# Minibinder variants against a Thermoprotei DUF45 domain-containing protein

Target sequence: MRDRSLESFKEVIKKILDAYRLQLGVDEDVKIKIRRYRTRAAFSNIKTKTIYINKELLDLGEETLKYLILHELIHIKLNTKYHNGEFHSILSRFISPEEITIIRRNISERLLKIKS

Starting minibinder: QLIALIKEMIERTSNPELKKDLELLLKLVEKAEKFGENDLLEDEEDIDINGEDEDDDEDDEAAIRADAAAAAAADDYYWAQYLYRYYLA

Folding the sequences together gives this model.
């Protein structure tokens, strides 16, 4: 009824990824894989340029997907897993601190509900 | 280590909103430490969004799990610092 199928999320995810790749100047292909994790929201393998997104977070809304994809794409752009000043500066251009805090809180609350 | 750092941050702040968000982070970090590299739930299939290069992946699952753990640790430190800047700015 109100929930999307996984196939509908594929189109939204591709659109978000392509938009941020353009805005960040990431010309390389970037793979996105959906897996289910107990405690992780997303992460990236910088060597393979693959972003992993937790399936349990797909229904938290488009703003959450934008945050997750942007966050991991910046790691790929900067070629580092660390969150230096440049990482923070880029992220802040796209999402306000208030929105980031709200998004992260919702993610954390969802992750805590995932059964062990 | 990270859990001790977060607990110290919680004890030192008088800001109730910062304390609440740090307590939420602490619960997640403690849950993550419980599972370690066994964080992946294997009862569902992997879903490739744009994976037309099947089998090129030589997916080294041990390396992927190590990367995930290192990334999570780095992100947890970042988030704790982010919360500090956000509430105390």

The site has three parts. Binder helix 2 lies along the target helix bearing Arg105, Ser108 and Leu112. A long, acidic binder loop follows the basic target stretch from Lys31 to Arg40. Binder helix 3 reaches from target Phe43 past His71 and His88 to the surface around Ile100.

All structures and outcomes here are computed predictions, not laboratory measurements. Mutations are in the binder, and each variant is compared with the template, the best design up to that point.

## 1. D21W/L40E/L41V

The predicted verdict on D21W/L40E/L41V is much worse binding. On helix 2, Trp21 still touches target Arg105 but cannot form the salt bridge that Asp21 makes. In the loop, Glu40 gives up leucine's packing against target Arg35, while Val41 keeps the contacts of Leu41. The lost charge pair and thinner packing may both contribute. The starting design remains the template.

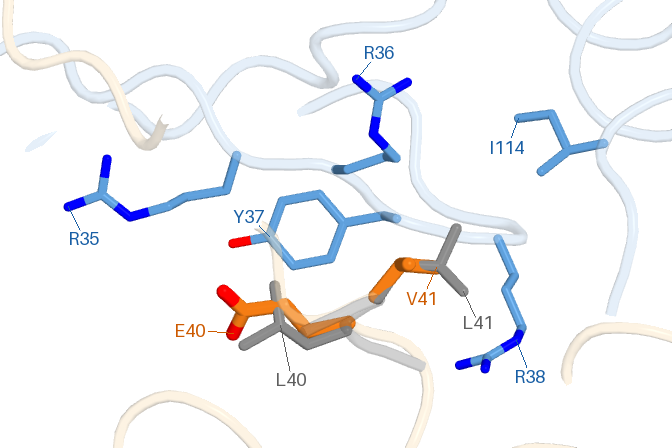
L40E/L41V beside target Arg35, Arg36, Tyr37 and Arg38, with old side chains in gray, new ones in orange and target residues in blue. Dashes in these pictures mark polar contacts in a single prediction; only those that persist from model to model count as bonds in the text.

## 2. F35Y/L40A/Y82F

On a first look, F35Y/L40A/Y82F seems to help predicted binding. At the end of helix 2, Tyr35 keeps phenylalanine's contacts with target Arg38 and Ser116 and adds Thr39, a polar setting that may suit its hydroxyl. Ala40 still meets target Arg35 and Tyr37, so leucine's bulk appears unnecessary. On helix 3, Phe82 packs against target His88, Pro97 and Ile100 just as tyrosine does. No mutation can be credited alone, and all three enter the template.

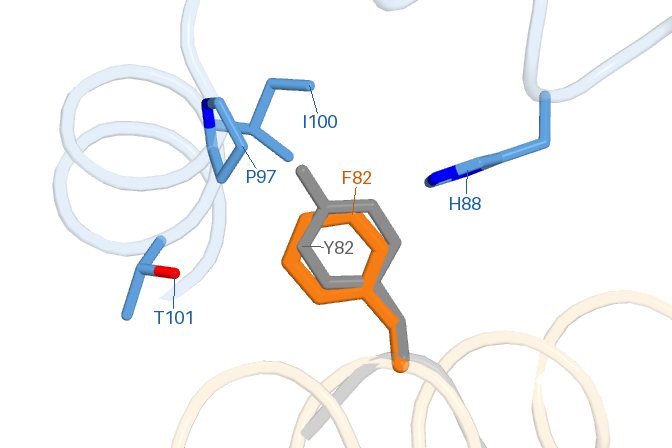
Y82F beside target His88, Pro97, Ile100 and Thr101.

## 3. I49V/A74I/Y78W

Given I49V/A74I/Y78W, the binder is expected to bind the target better. In the loop, Val49 preserves isoleucine's packing against target Lys10, Ile13, Lys14, Ile32 and Ile34. On helix 3, Ile74 rests against target Lys81 and Tyr82, which alanine only grazes. Trp78 keeps the hydrogen bond to target His88 and the contact with His83, and packs against His71 and His88 in place of Phe87.

The larger helix 3 side chains plausibly fill the interface better, though their effects are not separated. This variant becomes the template.

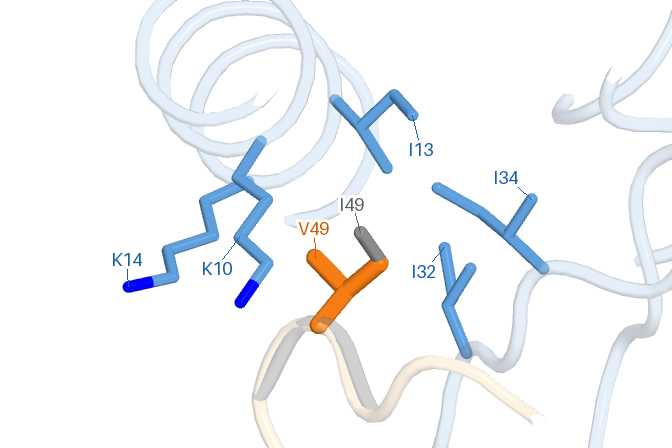
I49V among target Lys10, Ile13, Lys14, Ile32 and Ile34.

## 4. I47E/D48A/D56Y

The modelled outcome of I47E/D48A/D56Y is a large loss of target engagement. Glu47 keeps the backbone pairing with target Ile34 and gains a salt bridge to Lys10, but it puts a charge against Leu6 and Ile34, where isoleucine is the more natural partner. Ala48 drops the salt bridge to target Lys33. Position 56, further along the loop, has no lasting contact either way. The template is unchanged.

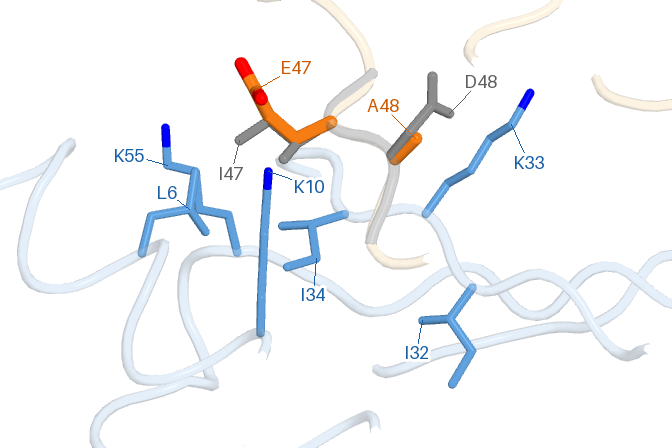
I47E/D48A near target Leu6, Lys10, Lys33, Ile34 and Lys55.

## 5. L28A/D75L/Y86A

The expected effect of L28A/D75L/Y86A on affinity is severely detrimental, and no reliable complex emerges. In the template, Leu28 sits among target Thr39, Ser108, Leu111 and Leu112. Asp75 hydrogen-bonds to target His71 and pairs with Arg104, while Tyr86 covers Pro97, Glu98 and Thr101. The alanines remove packing surface from both helices and leucine cannot replace a carboxylate, so any of the three could be responsible. None is kept.

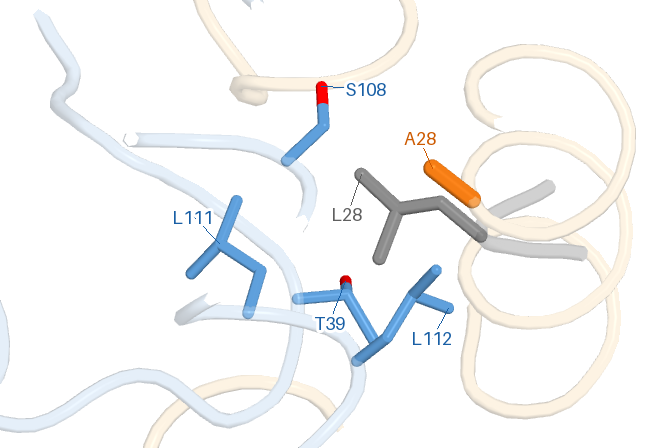
L28A beside target Thr39, Ser108, Leu111 and Leu112.

## 6. K31R/D55E/D67E

Carrying K31R/D55E/D67E, the binder is predicted to hold the target about as well as the template does. Like lysine, Arg31 on helix 2 donates hydrogen bonds to the backbone of target Leu111 and Ile114, and it also reaches Leu112. Glu67 on helix 3 stays against target Phe43 but loses the salt bridge to Lys81. Loop position 55 remains out of steady contact. These charge-preserving swaps may be individually minor or may cancel out, and the template stays.

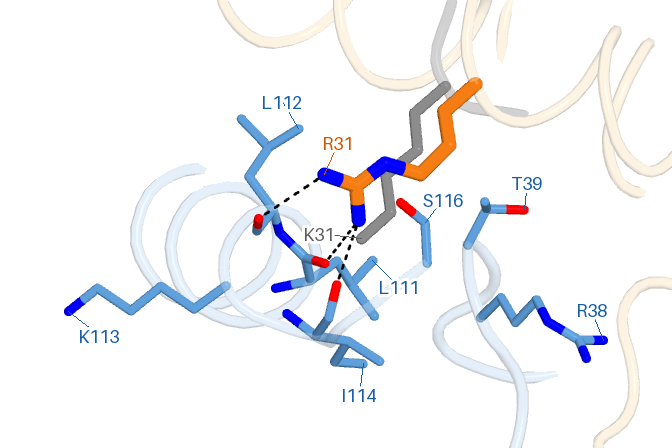
K31R beside target Thr39, Leu111, Leu112 and Ile114.

## 7. E42D/D56Y/D67E

For E42D/D56Y/D67E, the computed verdict is that binding holds steady. Loop positions 42 and 56 have no persistent target partner before or after, which probably explains their tolerance. Glu67 only brushes target Phe43 and Lys81, so the salt bridge made by Asp67 again looks dispensable. The template is retained.

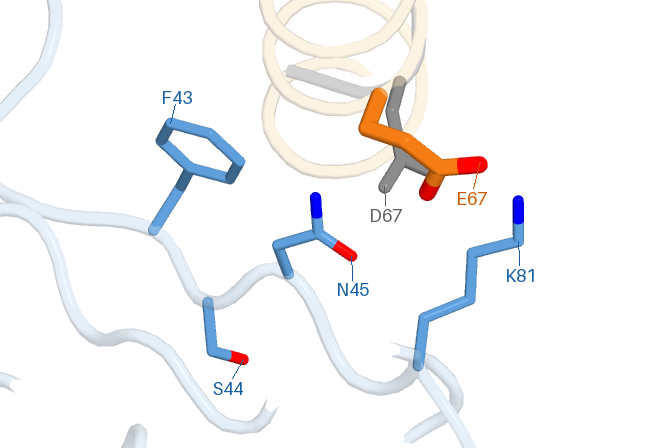
D67E near target Phe43, Ser44, Asn45 and Lys81.

## 8. D48A/D67E/A68G

At a glance, D48A/D67E/A68G looks neutral for predicted binding. Ala48 loses the salt bridge to target Lys33 but keeps its backbone hydrogen bond to Lys10. Glu67 again lacks the link to target Lys81, and Gly68 largely gives up alanine's packing on Phe43. The template stays.

With D48A tolerated here and D56Y in variant 7, I47E becomes the likeliest cause of the loss in variant 4.

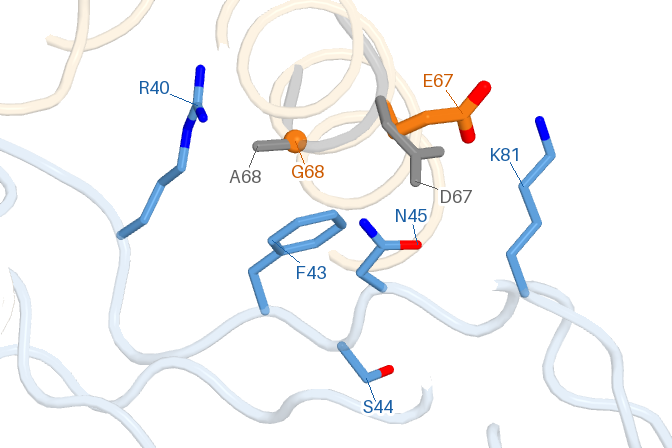
D67E/A68G near target Arg40, Phe43 and Lys81.

## 9. D21F/V49L/Y87W

With D21F/V49L/Y87W, the binder will likely bind far worse, according to the prediction. Phe21 replaces the salt bridge to target Arg105 with simple packing, and Trp87 on helix 3 loses tyrosine's hydrogen bond to the same arginine. Leu49 no longer reaches target Ile13 or Lys14. Since isoleucine and valine both do, branching close to the backbone may suit this spot. The mutations are dropped.

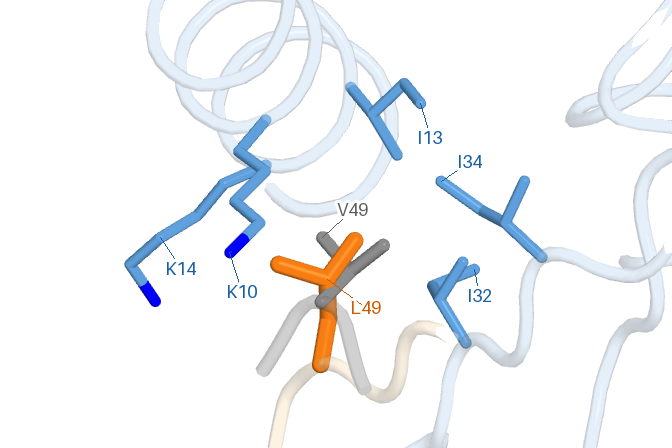
V49L among target Lys10, Ile13, Lys14, Ile32 and Ile34.

## 10. D46S/N50F/W79F

For modelled engagement of the target, D46S/N50F/W79F is a major loss. Ser46 stays against target Lys33 and Arg35 but has no charge to pair with Arg35. Phe50 packs on target Lys14, Leu17 and Ile32, at the cost of asparagine's hydrogen bonds to the Val30 and Ile32 backbone. On helix 3, Phe79 loses tryptophan's hold on target Ile100, Thr101 and Arg104. Each loss is a plausible contributor, and the template stands.

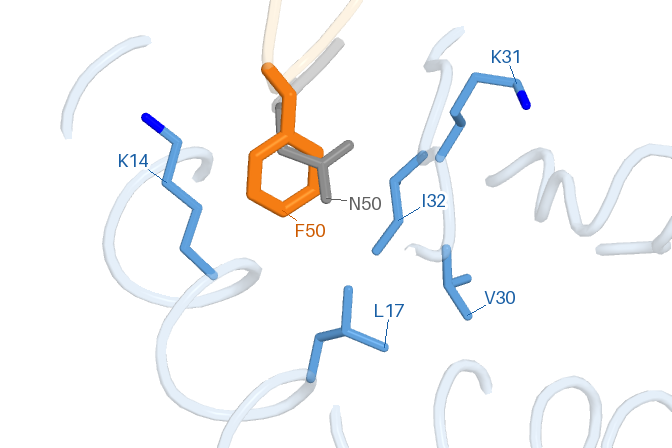
N50F near target Lys14, Leu17, Val30, Lys31 and Ile32.

## 11. K27F/G36Q/F82V

Predicted affinity suffers badly with K27F/G36Q/F82V, which yields no dependable binding pose. In the template, Lys27 lies against target Leu112, the backbone of Gly36 hydrogen-bonds to Arg40, and Phe82 covers Pro97 and Ile100. Glutamine may disfavor a backbone shape that glycine allows just after helix 2, and valine may be too short to replace the ring. The contacts suggest no clear objection to Phe27. Nothing is carried forward.

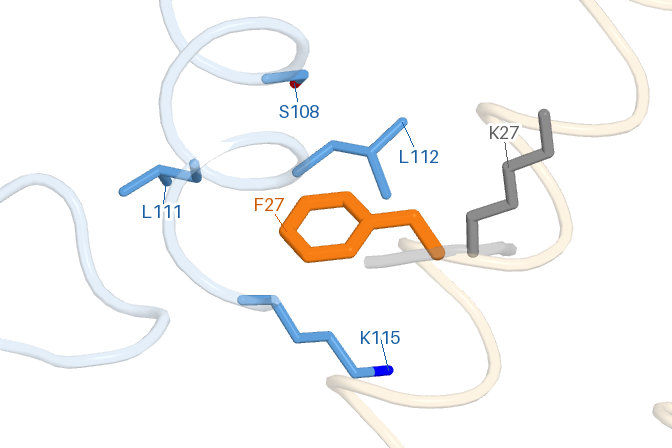
K27F near target Ser108, Leu111, Leu112 and Lys115.

## 12. D39E/V49D/W79Y

A binder carrying D39E/V49D/W79Y is predicted to interact far more weakly than the template, with no convincing placement on the target. Asp39 normally hydrogen-bonds to target Arg38 and Thr39 and forms a salt bridge with Arg40, a network that a longer side chain could upset. Asp49 brings charge to the spot beside target Ile13, Ile32 and Ile34. Tyr79, like phenylalanine, may be too small to stand in for tryptophan. The template is kept.

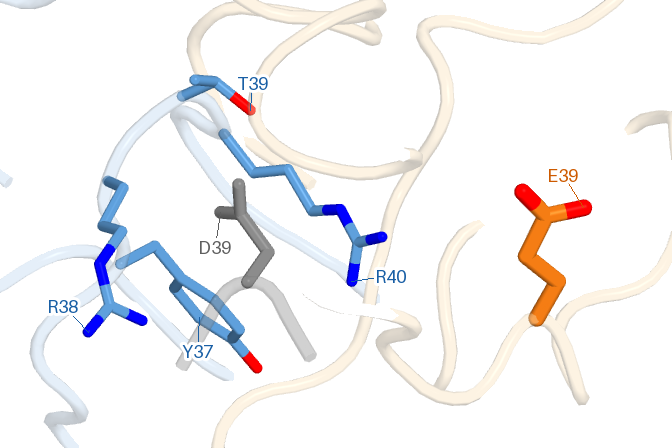
D39E beside target Tyr37, Arg38, Thr39 and Arg40, with the variant laid onto the template's pose.

## 13. K31P/A71K/D75V

The verdict on K31P/A71K/D75V is sharply worse predicted binding, without a trustworthy pose. Proline cannot make the hydrogen bonds that Lys31 donates to the target backbone, and it may distort helix 2. Lys71 puts a long, charged side chain where alanine fits against target Phe43. Val75 removes the carboxylate that engages target His71 and Arg104. The causes cannot be separated, and the template stays.

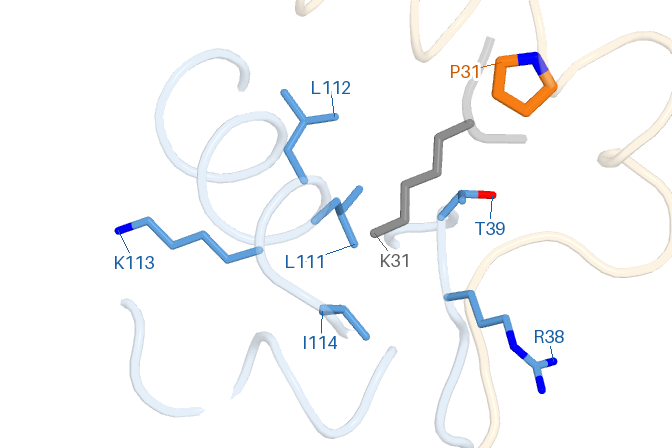
K31P near target Thr39, Leu111, Leu112 and Ile114, with the variant laid onto the template's pose.

## 14. E44L/D46S/N50S

An initial reading of E44L/D46S/N50S is that it greatly hurts predicted binding. Leu44 touches target Arg35 in place of glutamate's salt bridge to Arg36, although binder Asp43 takes over that pairing. Ser46 loses the salt bridge to target Arg35, and Ser50 loses the hydrogen bonds to the Val30 and Ile32 backbone. Both serines make only glancing contact, suggesting a loop that is less firmly attached. The variant is set aside.

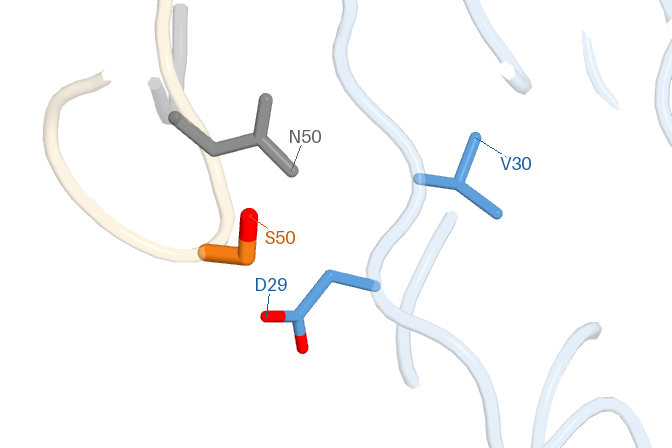
N50S near target Asp29 and Val30, with the old binder laid onto the new pose.

## 15. D21E/L41A/D75K

If the binder is given D21E/L41A/D75K, it is expected to bind much worse, and its position on the target becomes uncertain. Glu21 keeps the charge that pairs with target Arg105 but alters its reach. Ala41 removes most of the side chain that lies on target Arg36, Tyr37 and Arg38. Lys75 puts a positive charge where aspartate pairs with target Arg104, making repulsion a reasonable suspect. The template is unchanged.

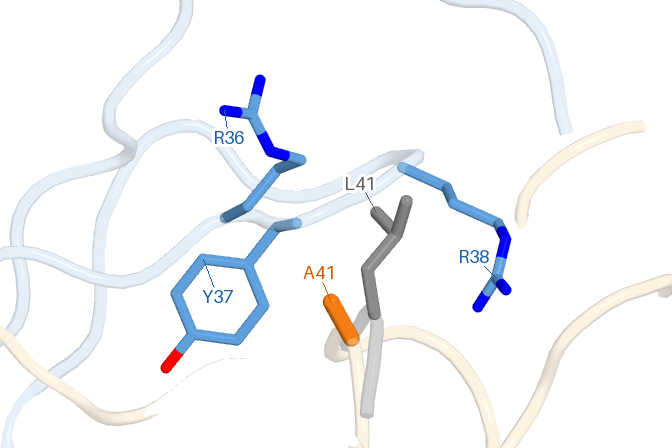
L41A beside target Arg36, Tyr37 and Arg38.

## 16. I74V/L83V/Y87I

The computed result of I74V/L83V/Y87I, all on helix 3, is a steep drop in target engagement. Val74 keeps target Lys81 but no longer reaches Tyr82. Val83 loses leucine's marginal contact with target Thr101, and Ile87 has no hydroxyl to offer Arg105. Binder Leu24 also loses contact with that arginine, as in variant 9, so Tyr87 may help hold it in place. The template stays.

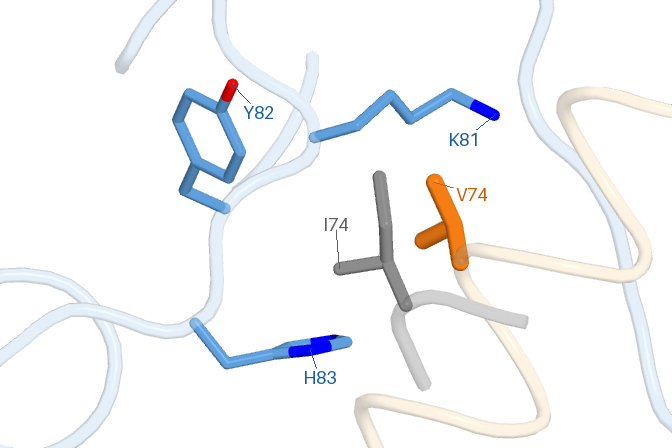
I74V beside target Lys81, Tyr82 and His83.

## 17. L28E/E42D/R85K

The effect of L28E/E42D/R85K on predicted affinity is strongly detrimental. Glu28 hydrogen-bonds to target Ser108 but abandons leucine's packing, including that against Leu111 and Leu112. Positions 42 and 85 have no stable target contact in either form, and E42D is tolerated in variant 7. The exchange of a hydrophobic contact for a charge at position 28 is therefore the most likely cause. None of the mutations is adopted.

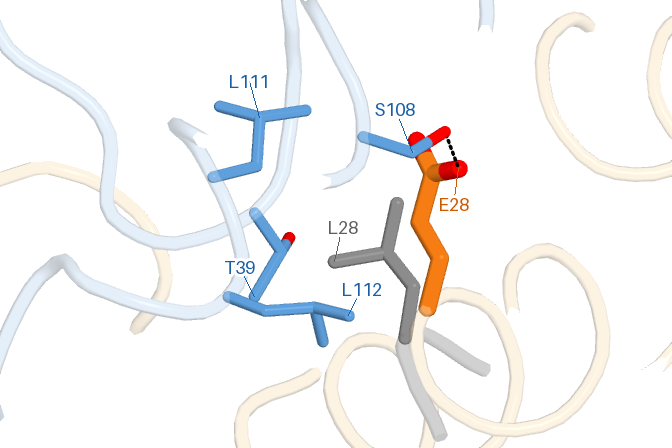
L28E beside target Thr39, Ser108, Leu111 and Leu112.

## 18. L28M/A40Q/D75P

With L28M/A40Q/D75P, the modelled interaction is far weaker than the template's, and no credible pose is found. Met28 remains hydrophobic but has a different shape from leucine. Gln40 puts a longer polar side chain against target Arg35 and Tyr37. Pro75 removes the links to target His71 and Arg104 and may kink helix 3, which makes it a strong suspect and leaves the other two hard to judge. The template is kept.

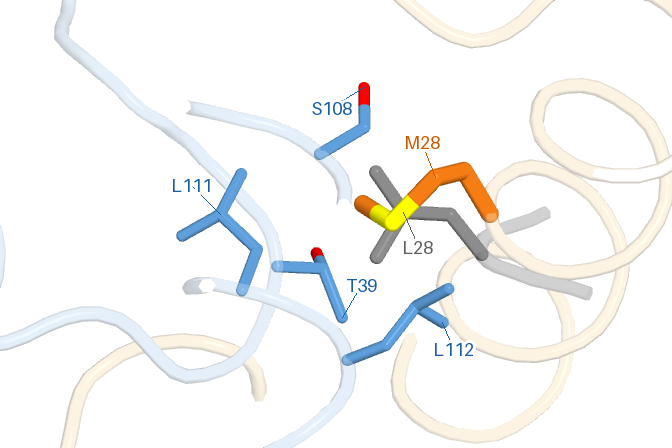
L28M beside target Thr39, Ser108, Leu111 and Leu112.

## What the target wants from a binder

The best design is variant 3, which carries F35Y/L40A/I49V/A74I/Y78W/Y82F. It has a confidently modelled interface and is predicted to bind better than the starting design.

Final sequence: QLIALIKEMIERTSNPELKKDLELLLKLVEKAEKYGENDALEDEEDIDVNGEDEDDDEDDEAAIRADAAAAAAIDDYWWAQFLYRYYLA

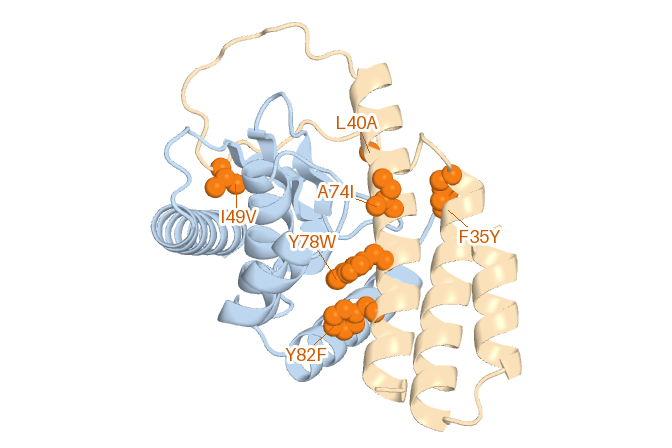
The final complex, with the target in pale blue, the binder in pale orange and side chains that differ from the start as orange spheres.

Because the mutations come in groups, preferences at single positions are inferences. On binder helix 2, the predictions favor leucine at 28 against target Leu111 and Leu112, lysine or arginine at 31 to reach the target backbone, and an aromatic ring at 35. Target Arg105 appears best served by binder Asp21 and Tyr87 together.

In the binder loop, they favor backbone pairing with the target, supported by Asp39, Leu41, Asp46 and Asn50. Positions 47 and 49 suit branched hydrophobic side chains, with isoleucine at 47 and valine or isoleucine at 49. Alanine is enough at 40.

On binder helix 3, they favor Ile74, tryptophans at 78 and 79, and rings at 82 and 86, around an Asp75 that engages target His71 and Arg104. Every variant that replaces Asp75 lacks a reliable pose.

The predictions argue against charges at binder positions 28, 47 and 49, prolines within the helices, smaller rings at 79, and trading the polar contacts at 21, 50 and 87 for hydrophobic bulk. The substitutions tried at 42, 48, 55, 56, 67 and 68 appear tolerated, so the salt bridges to target Lys33 and Lys81 seem less important than these core contacts.